# Changing a minibinder against a RidA family protein

The target is a RidA family protein from Actinomycetes.

Target sequence: MTTHDVAGRELITLESTPATAPYSAAVALGDLVWTSGALPTQPDGSCPADFGDQVRAALTNLESQLNAAGADWSTVLKINGYVSDVERLPELNRVYEEVVNVHGKPARTTVEVSRFRGRVQVEFEAVAHRRSA

Starting binder sequence: SILNENEVLSEESRRRALRYFRAKAEQLRRAPGLSERDRAILRALERAIERIARAPEFTRELDNDAEDLAVALFGWV

Predicted complex (target, then binder):
């Protein structure tokens, strides 16, 4: 995707990044990467009704942001998670272990927020390492 | 989990949703040089506005559909 060097930063967008979004999909500086929040939006624009499906969709979107920046699950340093209902953490953990932890366990914080827009119940963001070319 | 998507929301909630989507459509119309993608987004916004305005009841389902669209088109992080 298109990159832009502003003050030494590489601004990363995906084709799936909304054209009017007030953020980049990720920003890299040297070997470090920060992603924007990944939501459970599917390619057709819908949000899955099932919470576990949302966790998987959000992690799939996060992976796309990481890969566009030259990172992957094995080079993630920290994941922040946000949920609308902390009681659903066991369901989140089941999917998270299958998707993320099989590549090593990054640092992690997950907290409850009061609400998201629409059907969204989960969001993730990451800080990662990449090997700059 | 099961959402109460049959719930009927207030008419104030309908008006708030319409204001949001109309404002977004107007913001896009004012942008110089609309791309093909921008025009597709505008069509999606116009369809959403029509659906919200014409529905006999403003349900949770309709509100969720509209907000899911806003997330997909404009991003919410």

Every structure and effect on binding described here is a computed prediction, presumably a sensible guess but never a measurement.

## Leu3→Gln and Asp68→Tyr

The binder's Leu3 sits in a loop without lasting target contact. Its Asp68, on helix 3, lies against target Arg119, forming a salt bridge and a hydrogen bond to that residue's backbone.

With glutamine and tyrosine in their places, computed binding goes down sharply. The candidate cannot be placed reliably on the target, probably because a bulky, neutral ring cannot replace the acid's pairing with arginine. The starting sequence remains the working design.

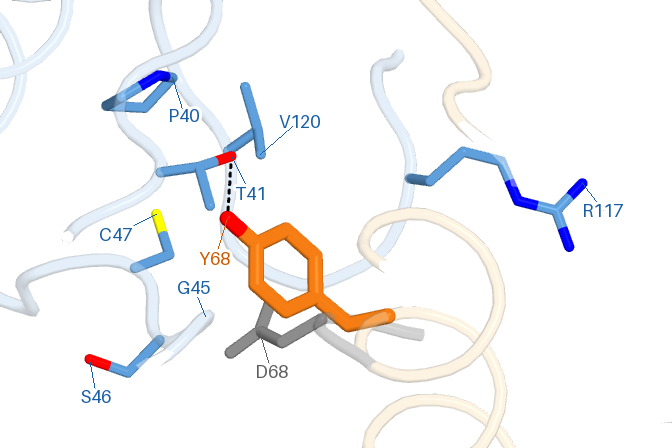
Asp68→Tyr near target Thr41, Cys47 and Arg117, with the old side chain gray, the new one orange and target residues blue. These views use one predicted model apiece and draw its polar contacts as dashes; the description keeps to bonds found in a majority of the models.

## Glu67→Gln and Asp68→Thr

These changes neutralize neighboring acids on helix 3. While Asp68 holds target Arg119, Glu67 rests against target Arg117 and Gly118, with a salt bridge to the former and a hydrogen bond to the latter's backbone.

The candidate comes out behind in the prediction, and its position is uncertain. Both replacements can still form hydrogen bonds, which suggests that polarity without charge is not enough.

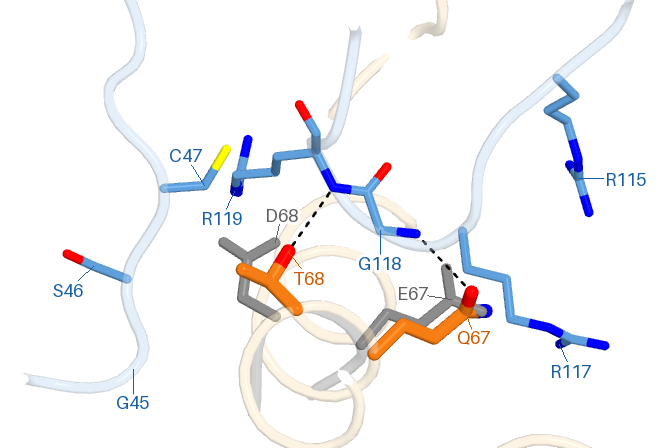
Glu67→Gln and Asp68→Thr beside target Arg117, Gly118 and Arg119.

## Glu67→Thr and Val77→Lys

Here threonine replaces the helix 3 acid paired with target Arg117. Lysine replaces the binder's last residue, Val77, which leans on target Tyr23.

Computed binding goes down. Thr67 still touches target Arg117 and Gly118, but without the salt bridge or hydrogen bond. Lys77 reaches target Tyr23, Gly37 and Leu39 and hydrogen-bonds to the Gly37 backbone. Apparently these extra contacts do not repay the lost charge pairing.

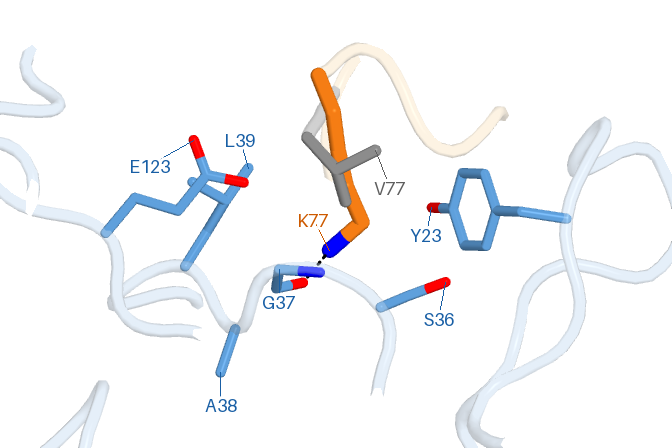
Val77→Lys with target Tyr23, Gly37 and Leu39.

## Arg37→Pro and Asp68→Arg

Arg37, on helix 2, only grazes target Thr17, Pro18 and Ala19. It becomes proline, while the charge of Asp68, the partner of target Arg119, is reversed.

The prediction puts this candidate far behind, with no dependable binding arrangement. Arginine facing arginine should be repulsive, and proline can disturb a helix, so either change could be responsible.

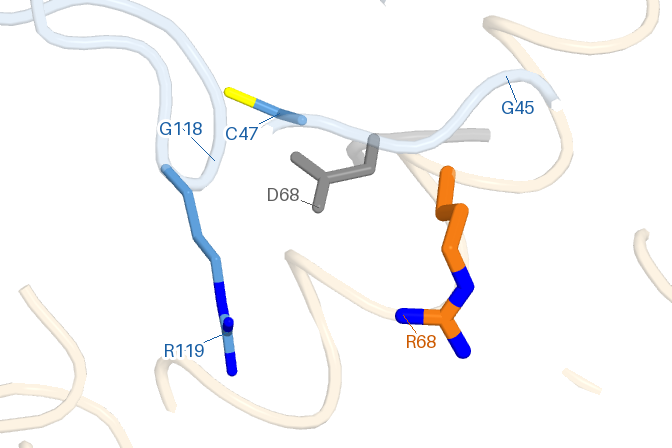
Asp68→Arg near target Cys47, Gly118 and Arg119.

## Ser1→Gly and Val71→Ile

Ser1, at the binder's tip, has no regular partner. Val71 on helix 3 sits against target Arg117, and isoleucine makes it a little larger.

Computed binding is essentially unchanged, and neither change is kept. Gly1 makes a backbone-to-backbone hydrogen bond with target Gly118, to no evident benefit. Ile71 meets the same arginine as valine did, so the added carbon seems to offer little.

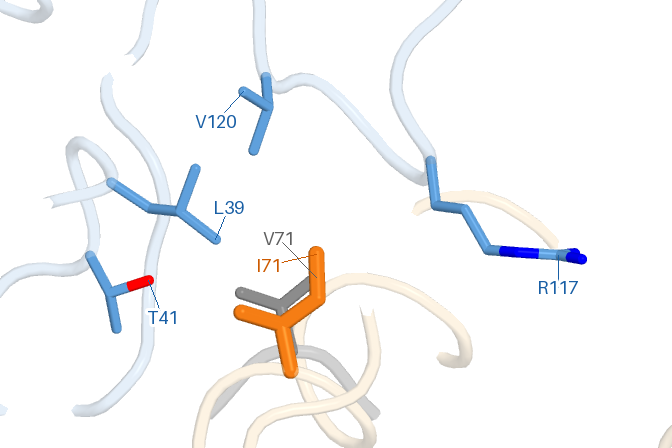
Val71→Ile among target Leu39, Thr41, Arg117 and Val120.

## Glu61→Asp and Asp68→Leu

Both helix 3 acids are near target Arg119, although Glu61 merely brushes it while Asp68 engages it closely. This candidate shortens the first and makes the second hydrophobic.

There is a large drop in computed binding, and the model cannot settle on a placement. Leucine resembles aspartate in shape, so the likely problem is the missing charge and hydrogen bonding.

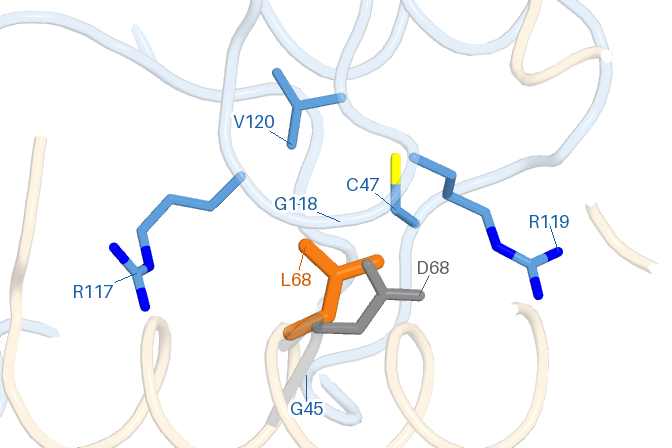
Asp68→Leu beside target Cys47, Arg119 and Val120.

## Phe74→His and Trp76→Tyr

Phe74, at the end of helix 3, skims target Pro18, Thr20, Ala21 and Pro22. Trp76, in the binder's tail, lies against target Arg117. Each receives a smaller, more polar ring.

This candidate comes out far ahead in the prediction and becomes the working design. His74 settles against target Thr20, whereas Tyr76 has no consistent contact. Binder Leu28 also meets Thr20, and binder Arg37 touches target Ser16 and hydrogen-bonds to its backbone. Binder Glu67 loses its hydrogen bond to target Gly118.

Histidine may suit this partly polar target loop better than phenylalanine, though the paired changes do not isolate its effect.

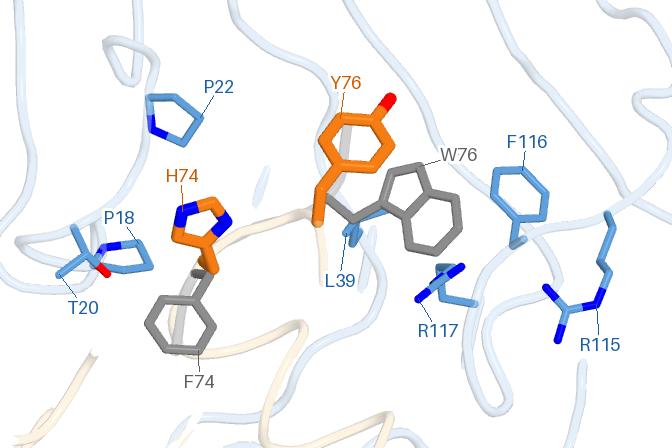
Phe74→His and Trp76→Tyr with target Pro18, Thr20, Pro22 and Arg117.

## Ala25→Tyr and His74→Leu

Tyrosine goes into helix 1 at Ala25, which has no stable target contact. Leucine replaces His74, currently resting on target Thr20.

Computed binding goes down. Tyr25 finds no partner, and Leu74 only skims the target loop. The contacts gained by binder Leu28 and Arg37 disappear, although binder Glu67 and Tyr76 pick up hydrogen bonds. A looser hold on that loop could explain the decline, as could strain from the larger residue at 25.

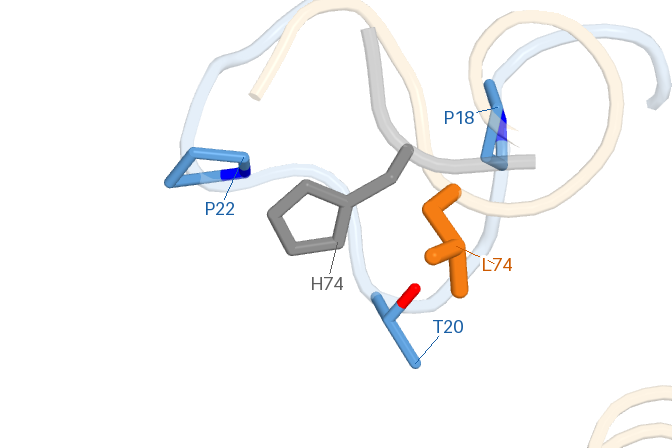
His74→Leu near target Pro18, Thr20 and Pro22.

## Ala31→Leu and Asp68→Ser

Ala31, in a binder loop, makes glancing contact with target Thr20. Asp68 now touches target Cys47 as well as holding Arg119.

With leucine and serine there, the candidate falls far behind in the prediction and has no trustworthy placement. Serine is small and polar but uncharged, so the common explanation for the Asp68 results appears to be loss of the carboxylate.

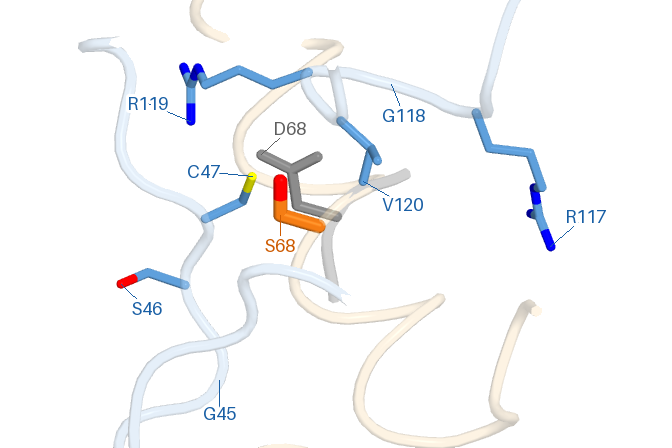
Asp68→Ser with target Cys47, Arg117 and Arg119.

## Leu28→Ile and Tyr76→Trp

Leu28 on helix 1, which touches target Thr20, is exchanged for its isomer. The unengaged Tyr76 in the tail reverts to tryptophan.

Computed binding goes up, and both changes join His74 in the working design. Trp76 again lies against target Arg117, while Ile28 has no persistent contact. The likely gain is the broad indole ring, a good surface for an arginine to rest on, although an indirect effect of Ile28 is possible.

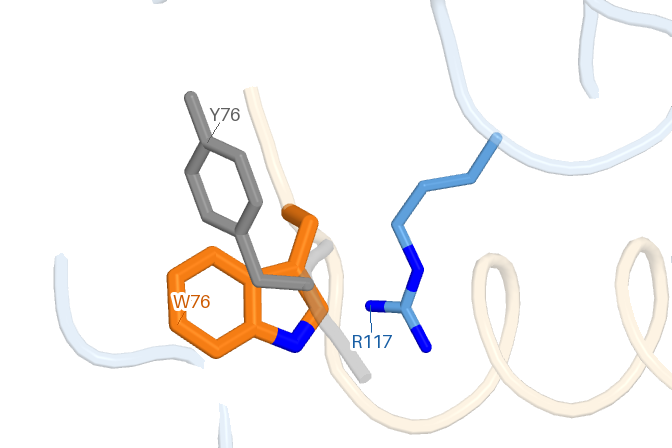
Tyr76→Trp beside target Arg117.

## Ile41→Lys and Trp76→Val

Ile41 on helix 2 sits against target Asp44 and Gly45, and Trp76 covers part of target Arg117. The first gains a positive charge and the second loses its ring.

In the prediction, this pair comes out behind. Lys41 keeps the same neighbors without forming a salt bridge, and Val76 scarcely reaches the arginine. Binder Arg37 also lets go of target Ser16 and Pro43. The result fits a preference for tryptophan at 76, though lysine may share the blame.

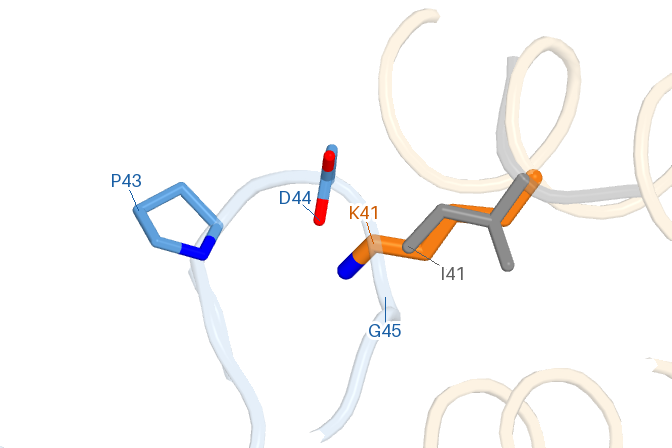
Ile41→Lys near target Pro43, Asp44 and Gly45.

## Leu69→Ile and Leu73→Val

On helix 3, Leu69 rests against target Gly45, and the backbone of Leu73 hydrogen-bonds to target Thr20. Both replacements stay hydrophobic but branch closer to the backbone.

Computed binding goes down steeply. Both positions retain only faint contacts, binder Ile41 leaves target Gly45, and binder His74 leaves target Pro22. Beta-branched residues suit helices less well than leucine and may shift how this one sits.

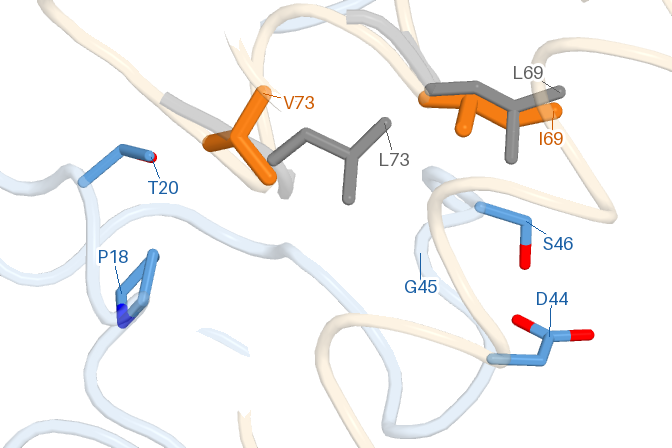
Leu69→Ile and Leu73→Val with target Pro18, Thr20 and Gly45.

## Tyr20→Arg and His74→Leu

The binder's Tyr20, on helix 1, hydrogen-bonds to target Arg117, while His74 rests on target Pro22 in the working design.

With arginine and leucine substituted, the candidate comes out about level in the prediction and is not adopted. Arg20 sits near the like charge of target Arg117, and Leu74 lightly brushes target Thr20 through Tyr23. These contacts look poorer and do not explain the tie, which shows that histidine is not indispensable.

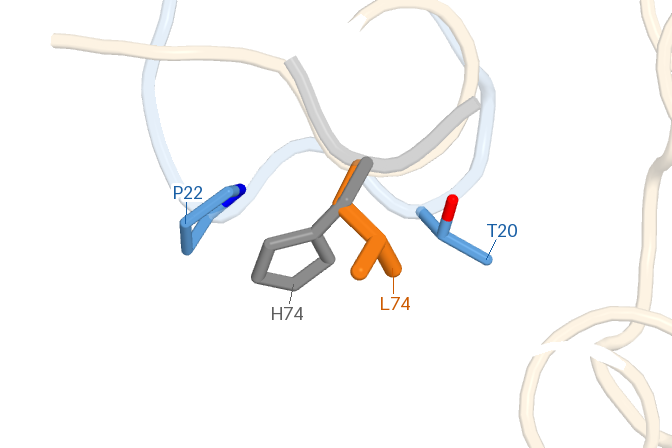
His74→Leu beside target Thr20 and Pro22.

## Pro32→Ala and His74→Phe

Alanine replaces Pro32, a binder loop residue just reaching target Ala19. His74, against target Pro22, returns to the original phenylalanine.

The prediction places this candidate far behind. Ala32 has no lasting contact, and Phe74 only grazes the target loop. Binder Arg37 shifts toward the backbone of target Glu15 and Thr17, losing its bond to Pro43. Binder Ile2 leaves target Gln121, though Glu67 regains its bond to target Gly118. Phenylalanine may seat the helix end poorly, and removing proline may loosen the binder's loop.

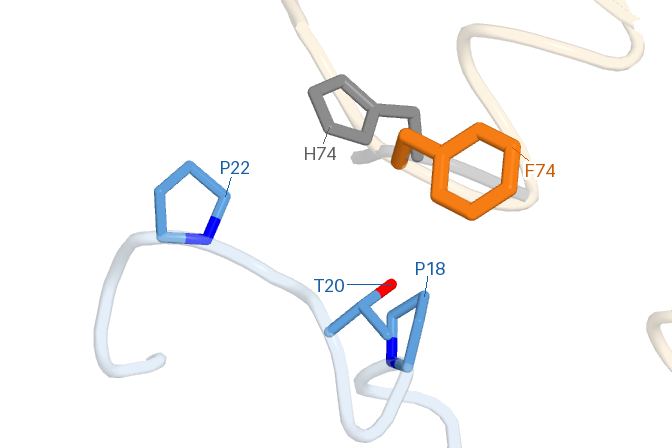
His74→Phe near target Pro18, Thr20 and Pro22.

## Ser1→Gln and Glu5→Asp

Both changes lie in the binder's opening loop, where Ser1 has no settled partner and Glu5 forms a salt bridge with target Arg119.

Computed binding goes down. Gln1 remains unengaged and Asp5 hardly reaches the arginine, although binder Trp76 adds contacts with target Leu39 and Phe116. Aspartate preserves the charge but is a carbon shorter, so reach probably matters here.

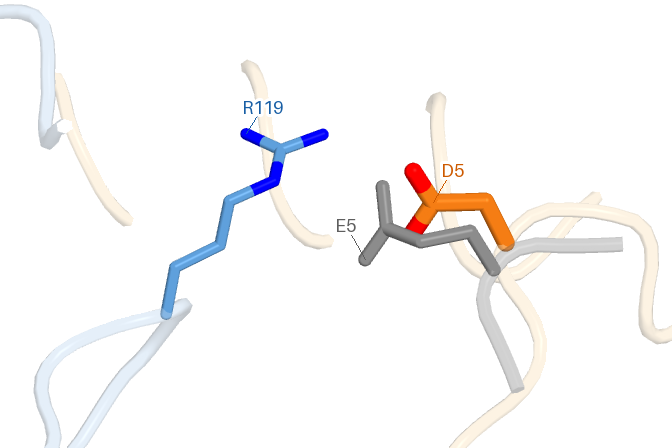
Glu5→Asp beside target Arg119.

## Asn64→Trp and Asp65→Met

On helix 3, Asn64 lies against target Gly118 and Arg119, and Asp65 forms a salt bridge with that arginine. Both become larger and more hydrophobic.

The candidate ends up behind in the prediction. Trp64 keeps the same partners, but Met65 makes only marginal contact. Binder Glu5 loses its salt bridge too, and Ile2 separates from target Gln121. Hydrophobic bulk seems a poor substitute for the acids around Arg119.

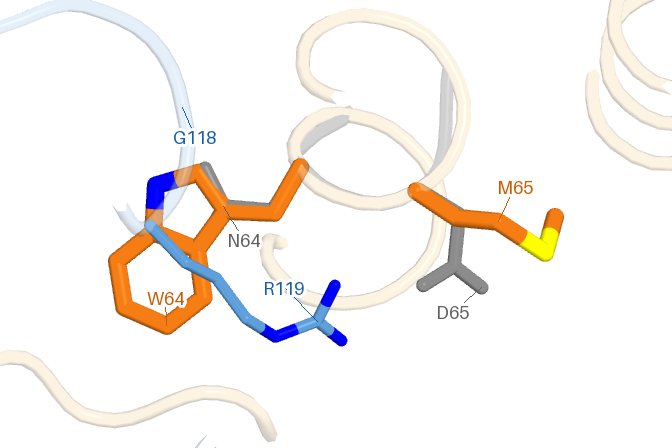
Asn64→Trp and Asp65→Met with target Gly118 and Arg119.

## Ile2→Val and His74→Phe

This candidate trims Ile2, the loop residue touching target Gln121, and puts phenylalanine where His74 meets target Pro22.

Computed binding goes down by a wide margin. Val2 loses its contact, and Phe74 only skims the loop. On helix 2, Arg37 trades its bond to target Pro43 for one to Glu15, Asp38 loses its bond to target Ala19, and Ile41 leaves target Asp44. A large loss alongside a different companion change strengthens the suspicion against Phe74.

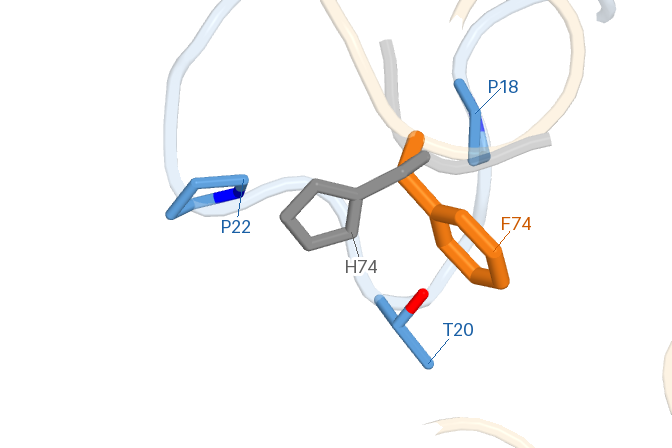
His74→Phe with target Pro18, Thr20 and Pro22.

## Tyr20→Asn and Val71→Arg

Both binder residues engage target Arg117, Tyr20 through a hydrogen bond from helix 1 and Val71 through close contact from helix 3.

Their replacements come out behind in the prediction. Asn20 has no stable contact. Arg71 reaches target Leu39 and Val120 and hydrogen-bonds to the Arg117 backbone, but binder His74 leaves target Pro22. A long, positive side chain may be awkward in this arginine-rich patch despite its new contacts.

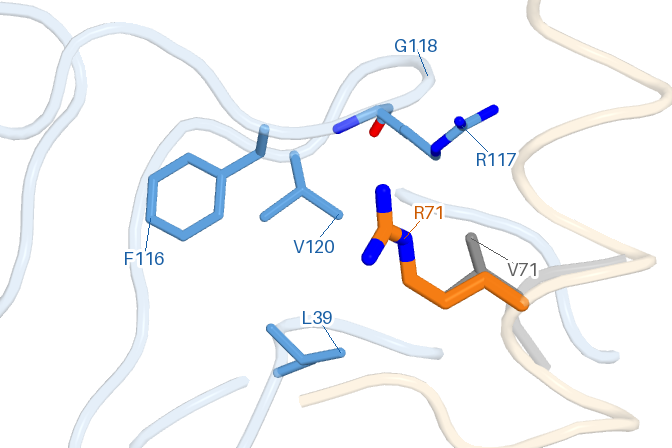
Val71→Arg among target Leu39, Arg117 and Val120.

## Glu5→Leu and Arg37→Phe

Glu5, in the opening loop, pairs with target Arg119. Arg37 on helix 2 touches target Ser16 and hydrogen-bonds to the backbones of Ser16 and Pro43. Both become hydrophobic.

Computed binding goes down heavily. Leu5 disengages, and Phe37 merely brushes target Glu15. Binder Ile2 and Val71 also lose their contacts. Neither new side chain can form salt bridges or ordinary hydrogen bonds, which probably accounts for the loss.

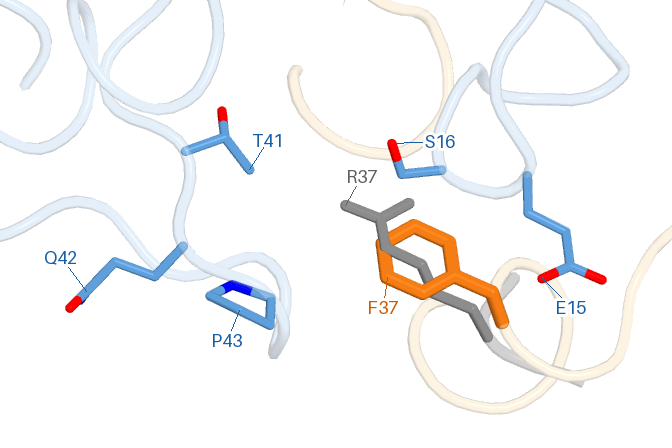
Arg37→Phe near target Glu15, Ser16 and Pro43.

## The resulting design and what the target wants

The best design overall is the candidate made with Leu28→Ile and Tyr76→Trp: SILNENEVLSEESRRRALRYFRAKAEQIRRAPGLSERDRAILRALERAIERIARAPEFTRELDNDAEDLAVALHGWV

It comes out far ahead of the start in the prediction, with a confidently modelled interface. Because Trp76 is restored, its only net changes are Leu28→Ile and Phe74→His.

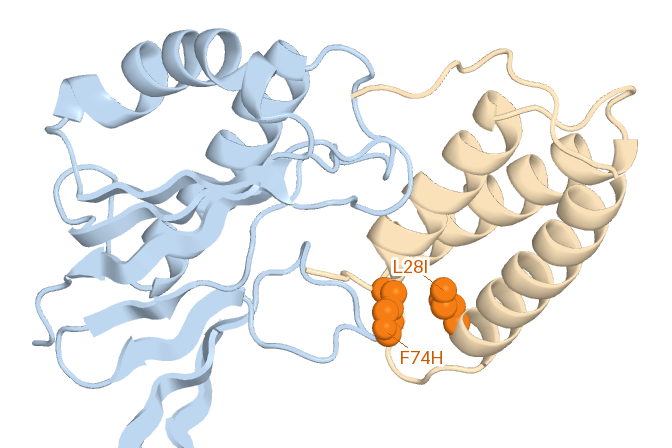
The whole final complex, with the target pale blue, the binder pale orange, and the side chains from Leu28→Ile and Phe74→His as orange spheres.

Since every candidate carries paired changes, preferences at single positions are inferences. The predictions most clearly favor acids around target Arg119 and Arg117. On the binder, that means Asp68 above all, supported by Asp65 and a full-length glutamate at 5, with Glu67 facing Arg117. Every candidate lacking Asp68 loses a reliable placement. Beside target Arg117, the predictions also favor tryptophan at binder position 76 and valine or isoleucine at 71.

Along target Ser16 to Tyr23 and Pro43 to Gly45, they favor backbone hydrogen bonds and a close fit, supplied by binder Arg37, Asp38, Ile41, Leu69, Leu73 and His74. At 74, leucine gives mixed results, while phenylalanine accompanies large losses in computed binding.

The changes to avoid, by these predictions, are neutralizing or reversing the interface acids, making Arg37 hydrophobic, shrinking Trp76, and putting beta-branched residues at both 69 and 73.